The target is a septal ring lytic transglycosylase RlpA family protein from unclassified Caudoviricetes.

Target sequence: MKKLLTAVMLNIGVLFIAQQTFTATFYSDYYEGRKAANGSIFRQSGLTAASNVYKLGTKVKVTNATTGKSVTVKITDRLAKRFSHKIDLSKTAFRQIASLEKGYQKVIVEVVES

Starting nanobody (VHH) binder, numbered sequentially along the chain: QVQLQESGGGLVQAGGSLRLSCAASGSTSNILLIDWDRQAPGKQRELVATIGKDGDIFYADSVKGRFTISRDNAKNTVYLQMNSLKPEDTAVYYCNALVRLSDGGHDEYWGQGTQVTVSS

In silico complex, binder last:
């Protein structure tokens, strides 16, 4: 029974080749100490993000589409409803993959098992 | 604070070309990037192309090699040159700007959209 999933695993990588590109930004310092959508307190020092695509509590790997540098963050918050391909990182998380001076980065986002 | 106006849409036969323009006005120095998005009837909006303030460019796989995004800074205008058009490219095309706000946050501003129709 479980060996049929092994054959399907060869196709899983192919089926997910078209990963969505997101635009990563970061929170302003205004949000430090304020409550996020999941009820936690936002800290720029944490490894967290806001997204409208992933369920709150999901862990995602965020990879700089140009350099391949990555960071894993927990989705704790939401963006305004109109944002569909945006992800707001803490400054600590964003700094792992891009310069804060740039202010944005095209990234690939992948769900990680929590 | 930022206003965007698209133009250049229209009706074209398959294999043809169109150039879309996105003219930006207002506080344009705060723009981090401009995206072109499109939405076909009954479909979700999808990203087509991006140009960032630092000149980095990204394309959706479905348009790579056929579409070219560019910018004229003197005119505050971003262009989307669309070549080898297919009926599947039929959609309303929107430009949108990601803008850094004075309080350190960000927001997104959208144009009204321009219709592109590709007939066979």
């Amino acid at each position: 029974m479980k060996k049929l999933l092994t054959a399907v695993m060869l196709n899983i990588g192919v089926l997910f080749i078209a990963q969505q590109t997101f635009t990563a930004t970061f929170y302003s310092d205004y949000y430090e100490g304020r409550k996020a959508a999941n009820g936690s307190i936002f800290r720029q020092s944490g490894l967290t993000a806001a997204s409208n695509v992933y369920k709150l509590g999901t862990k995602v790997k965020v990879t700089n589409a140009t350099t391949g540098k990555s960071v894993t963050v927990k989705i704790t918050d939401r963006l305004a409803k109109r944002f569909s391909h945006k992800i707001d990182l803490s400054k600590t998380a964003f700094r792992q993959i891009a310069s804060l001076e740039k202010g944005y980065q095209k990234v690939i986002v992948e769900v990680v098992e929590s | 604070q930022v206003q965007l106006q698209e133009s250049g849409g229209g009706l074209v036969q398959a294999g043809g070309s169109l150039r879309l323009s996105c003219a930006a006005s207002g506080s344009t120095s705060n723009i981090l990037l401009i995206d072109w998005d499109r939405q076909a009837p009954g479909k979700q909006r999808e990203l087509v192309a991006t140009i960032g303030k630092d000149g980095d460019i990204f394309y959706a796989d479905s348009v790579k090699g056929r579409f070219t995004i560019s910018r004229d800074n003197a005119k505050n205008t971003v262009y989307l040159q669309m070549n080898s058009l297919k009926p599947e490219d039929t959609a309303v095309y929107y430009c949108n700007a990601l803008v850094r706000l004075s309080d350190g946050g960000h927001d997104e501003y959208w144009g009204q959209g321009t219709q592109v129709t590709v007939s066979s």

All structures and outcomes described here are computational predictions, and none has been tested experimentally.

The first design carries L32V, which shortens a CDR1 leucine resting against Y104 in a target loop. The variant is predicted to engage the target about as strongly as the starting sequence, which remains the baseline. Valine still reaches the tyrosine, whose hydrogen bond passes from binder D56 to D54, so the full length of leucine appears unnecessary.

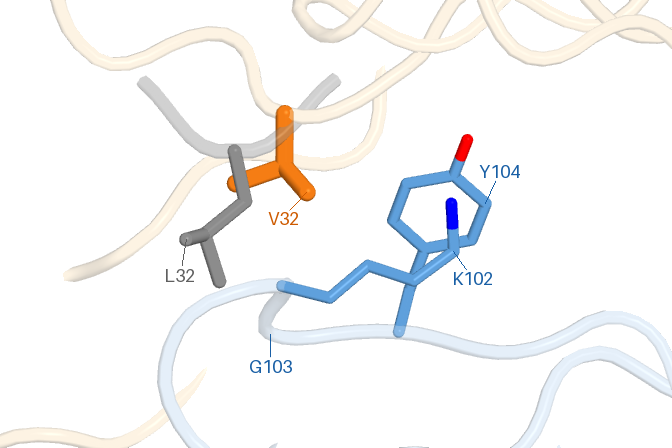
The L32V change, with the old side chain in gray, the new one in orange and target residues K102, G103 and Y104 in blue. Each close-up shows one of several predicted models, with close polar atoms joined by dashes; some don't hold up in repeat predictions, and the text doesn't count them.

G52N places a polar side chain in CDR2, where glycine only grazes target Y104. Benchmarked against the baseline, this design ranks far lower for predicted binding. It yields no reliable bound structure, so the cause is uncertain, although asparagine may crowd the tyrosine or disturb a backbone shape that glycine allows.

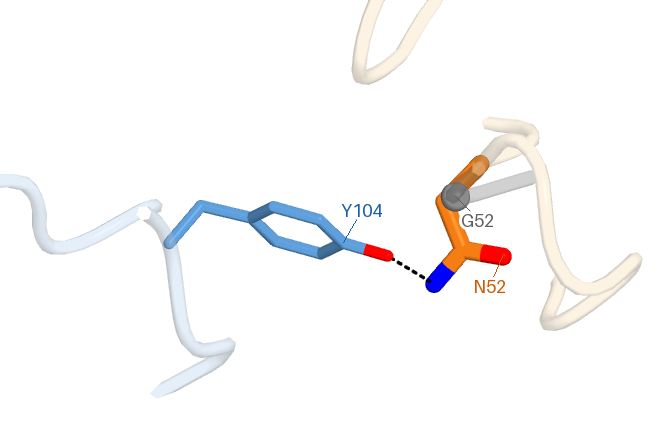
The G52N change, shown with target Y104.

L33F substitutes an aromatic ring for the CDR1 leucine that lies against target T23 and Y104. Against the baseline, the variant loses heavily on predicted affinity. Phenylalanine touches the same residues, but binder D56 no longer packs against target Y104, and binder H106 loses its hydrogen bonds to target T25 and D88. The larger ring may be accommodated only by shifting other parts of the interface.

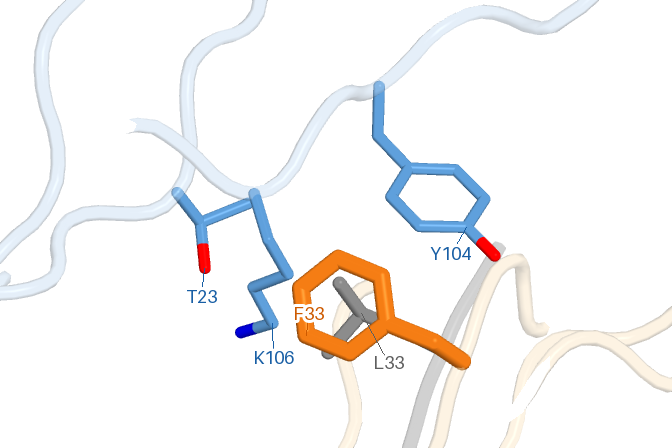
The L33F change, shown with target T23, Y104 and K106.

In CDR3, G104R puts a long, positively charged side chain on a glycine that lightly brushes target S28. For this design, we would expect weaker binding than the baseline's. The arginine lies against target Y30 and hydrogen-bonds to it, and also makes a backbone hydrogen bond to target Y31. Meanwhile, the salt bridges from binder D54 to target K102 and from binder E108 to target K86 disappear, suggesting that the new contacts come at a cost to the overall fit.

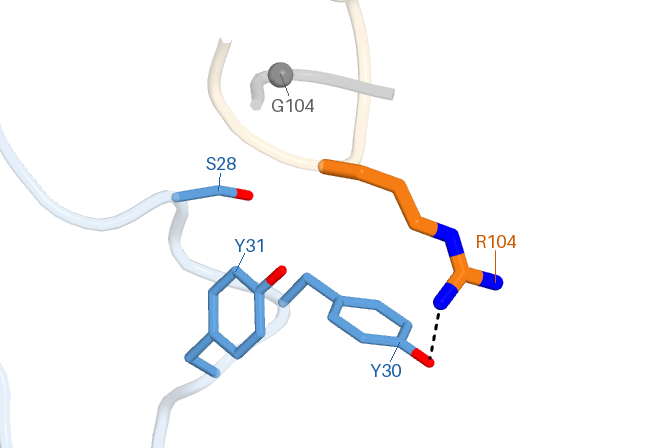
The G104R change with target S28, Y30 and Y31, the old binder superimposed on the new pose.

L98E introduces a negative charge at a CDR3 leucine in marginal contact with target strand residues T23, T25 and K86. Its predicted effect is to weaken binding greatly, and the complex cannot be modelled with confidence. The nearby lysine is a possible partner for glutamate, but stripping water from a carboxylate at a sheltered position may cost more than such a pairing returns.

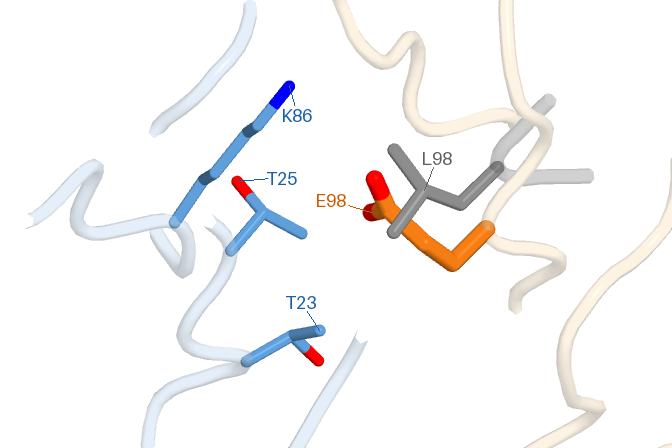
The L98E change, shown with target T23, T25 and K86.

G52Y returns to the CDR2 glycine at the edge of target Y104, this time with a large aromatic residue. The variant is predicted to engage the target far less strongly than the baseline does, and no dependable pose emerges. Since asparagine and tyrosine fare alike despite their different chemistry, the position probably depends on the small size or backbone freedom of glycine.

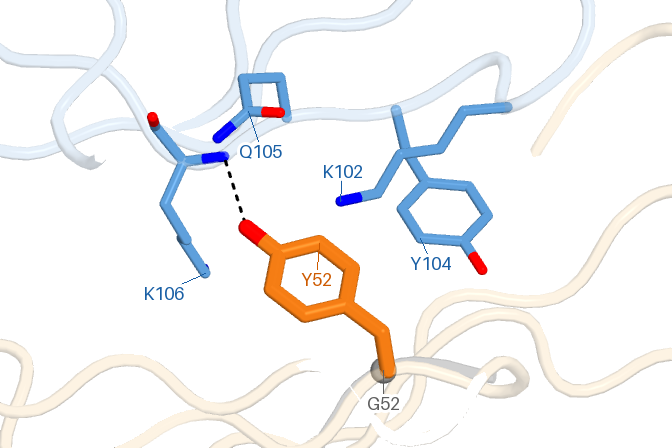
The G52Y change, shown with target K102, Y104, Q105 and K106.

F58W enlarges the CDR2 ring that sits against K106 on a target strand. Compared with the baseline, the design ranks lower for computed binding. Tryptophan contacts target T21 in place of K106, which suggests that the broader ring cannot settle along the lysine's hydrocarbon stem as phenylalanine does.

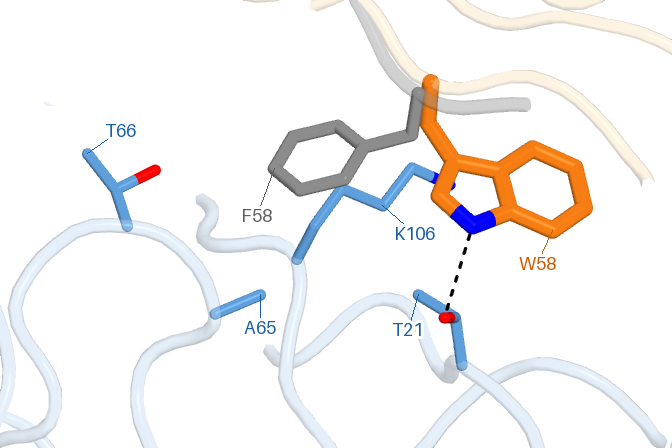
The F58W change, shown with target T21, A65, T66 and K106.

F58M exchanges the same phenylalanine, the neighbour of target K106, for a flexible, nonpolar methionine. On predicted affinity the variant roughly ties with the baseline, and it is not carried forward. Methionine preserves the packing against the lysine, although binder T50 loses its hydrogen bond to that residue. Nonpolar contact with target K106 thus seems to matter more than aromaticity.

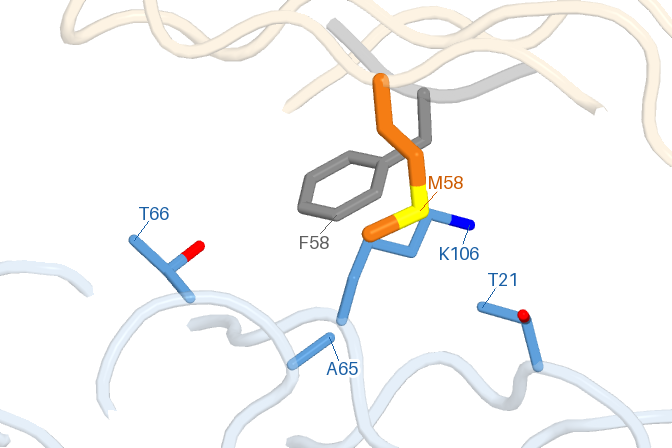
The F58M change, shown with target T21, A65, T66 and K106.

L33P replaces the CDR1 leucine touching target T23 and Y104 with a compact, rigid proline. Here we would expect binding on par with the baseline, which stays as it is. Proline keeps the contact with target Y104 but not T23. Elsewhere, binder L47 meets target K106 and binder D54 loses its salt bridge to target K102, among other shifts. Taken with L33F, this suggests that the position tolerates a smaller nonpolar residue more readily than a larger one.

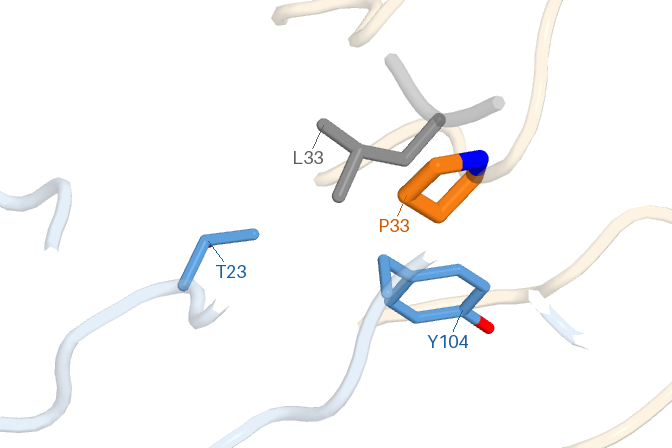
The L33P change, shown with target T23 and Y104.

K53R conserves the positive charge of a CDR2 lysine that leans on target Y104 and makes a backbone hydrogen bond to it. The modelled effect is to leave binding essentially as it is, and the lysine is retained. Arginine only skims the tyrosine, so the original contacts at this position probably contribute little.

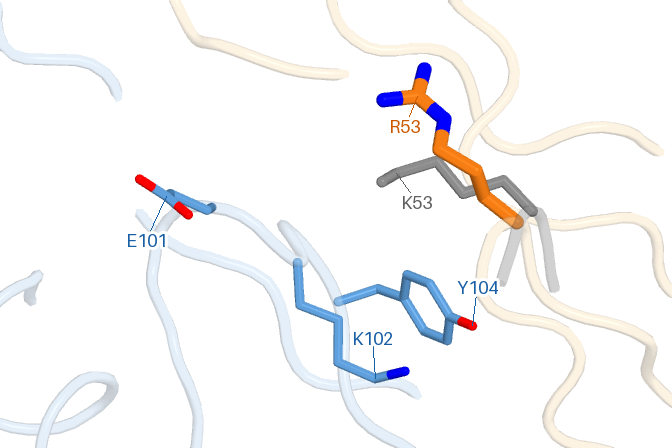
The K53R change, shown with target E101, K102 and Y104.

H106F puts a nonpolar ring in place of the CDR3 histidine that packs against and hydrogen-bonds to target T25 and D88. The variant is predicted to engage the target about as strongly as the baseline, and is not adopted. Phenylalanine lies against target T25, F26 and G103. Binder D103 gains a backbone hydrogen bond to target S28, while binder E108 loses its salt bridge to target K86. The histidine's hydrogen bonds appear to be replaceable.

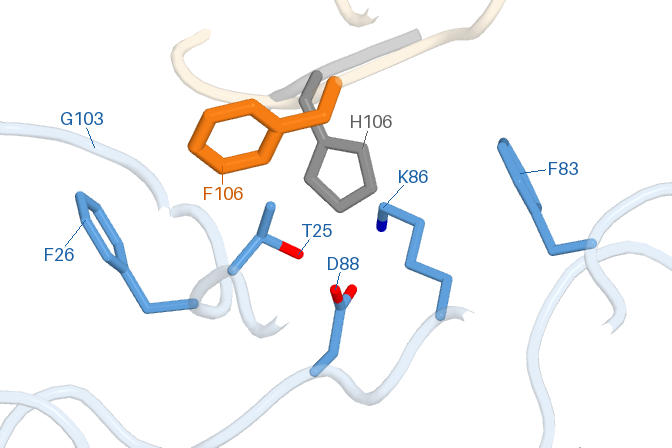
The H106F change, shown with target T25, F26, F83, K86, D88 and G103.

H106S replaces that histidine, with its contacts to target T25 and D88, by a small polar serine. Benchmarked against the baseline, this design ranks higher for predicted binding and becomes the new baseline. Serine gives up those contacts and hydrogen-bonds to target K86. The shifts at binder D103 and E108 match those in H106F, so they are unlikely to explain the gain alone. More plausibly, a small hydroxyl side chain suits the space beside the lysine better than either ring.

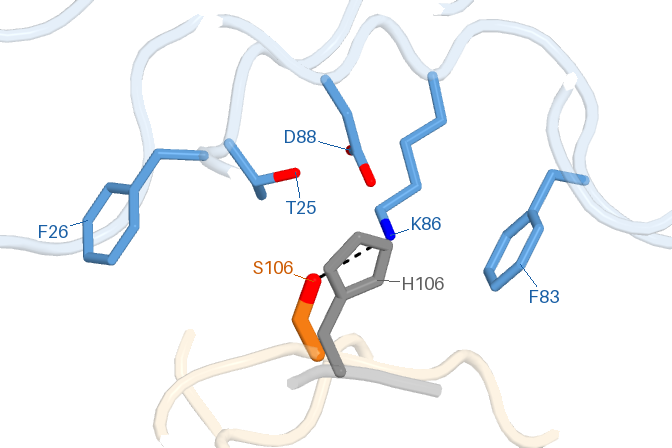
The H106S change, shown with target T25, F26, F83, K86 and D88.

With H106S in place, D103Q removes the charge from a CDR3 aspartate that makes a backbone hydrogen bond to S28 in a target loop. Against the baseline, the variant loses on predicted affinity. Glutamine keeps the same bond, so the contacts do not explain the result, though losing a negative charge may reduce attraction to a site rich in basic residues.

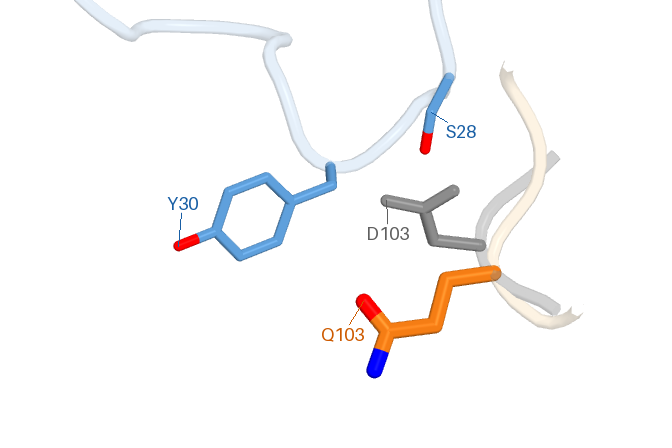
The D103Q change, shown with target S28 and Y30.

T50S, also on the H106S background, removes a methyl group from the CDR2 threonine that touches and hydrogen-bonds to target K106. We would expect this variant to bind more strongly than the baseline, and it is carried forward. Serine itself scarcely reaches the lysine, but binder framework residue L47 now packs against it, and binder F58 gains contact with target A65. Binder L32 moves from target Y104 to G103, and binder K53 releases the tyrosine. The smaller residue may let the surrounding nonpolar side chains seat more closely.

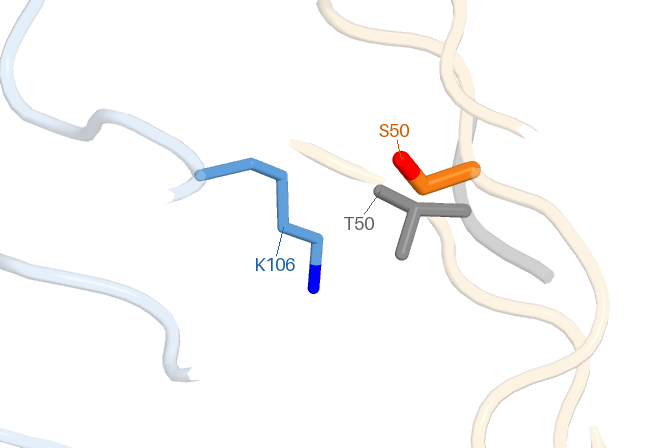
The T50S change, shown with target K106.

In the baseline carrying H106S and T50S, binder F58 lies across target T21, A65 and K106, and F58S reduces it to a small polar residue. The predicted effect is to weaken binding sharply. Serine makes no persistent contact with the target, and the contacts around target Y104 rearrange. Together with the methionine and tryptophan designs, this points to a need for a nonpolar side chain that is substantial but not oversized.

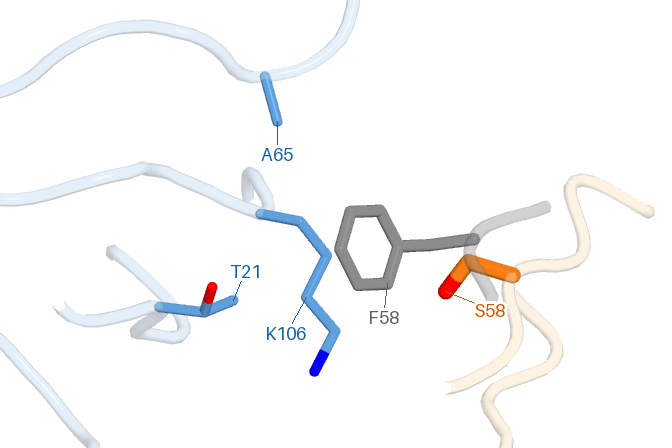
The F58S change, shown with target T21, A65 and K106.

R100F substitutes phenylalanine for a CDR3 arginine that hydrogen-bonds to the backbone of E101 in a target helix. The variant is predicted to engage the target far less strongly than the baseline does. The ring finds no stable partner on the target and cannot donate a hydrogen bond, so the loss probably reflects the missing polar anchor, although a change in the shape of CDR3 is also possible.

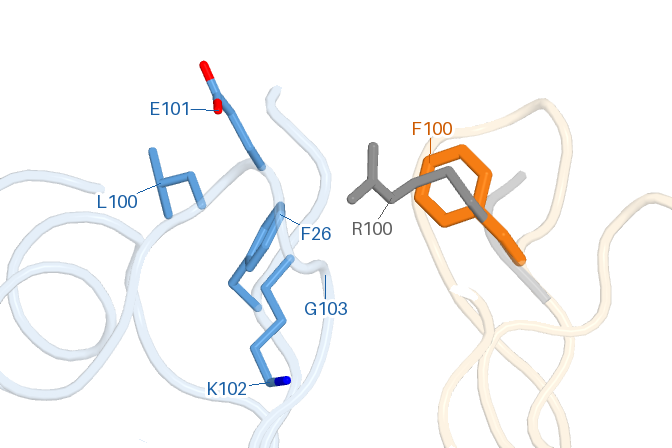
The R100F change, shown with target F26, L100, E101, K102 and G103.

The best design overall combines H106S and T50S. It ranks far above the starting nanobody for predicted binding, and its interface is modelled with confidence.

Final sequence: QVQLQESGGGLVQAGGSLRLSCAASGSTSNILLIDWDRQAPGKQRELVASIGKDGDIFYADSVKGRFTISRDNAKNTVYLQMNSLKPEDTAVYYCNALVRLSDGGSDEYWGQGTQVTVSS

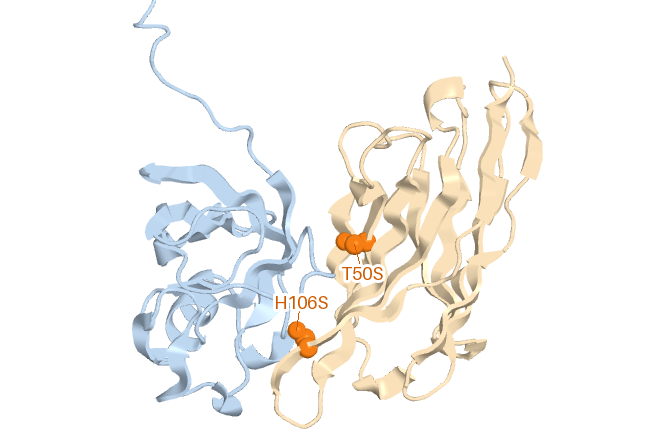
The whole final complex, with the target in pale blue, the binder in pale orange and the side chains changed by T50S and H106S as orange spheres.

Taken together, the predictions favor a binder that places nonpolar side chains around target Y104 and K106 and meets the site's basic residues with acidic ones. In the final model, binder L33 and L98 contact the tyrosine, while binder L47 and F58 cover target T21 and K106. Binder D35 pairs with target K106, binder D54 and D56 with target K102, and binder D107 with target R82, although none of these aspartates is varied directly.

Within the binder, the predictions favor phenylalanine or methionine at position 58, modest nonpolar residues at 32 and 33, and glycine at 52, while 53 accepts lysine or arginine. They also favor keeping L98, R100 and D103, and placing serine at 50 and 106, near target K106 and K86 respectively. They weigh against adding a side chain at binder position 52, extra bulk at 33 or 58, a small polar residue at 58, negative charge at 98, phenylalanine at 100, glutamine at 103 and arginine at 104. On this surface, predicted binding improves where a smaller polar residue sits beside a target lysine while the surrounding nonpolar side chains are preserved.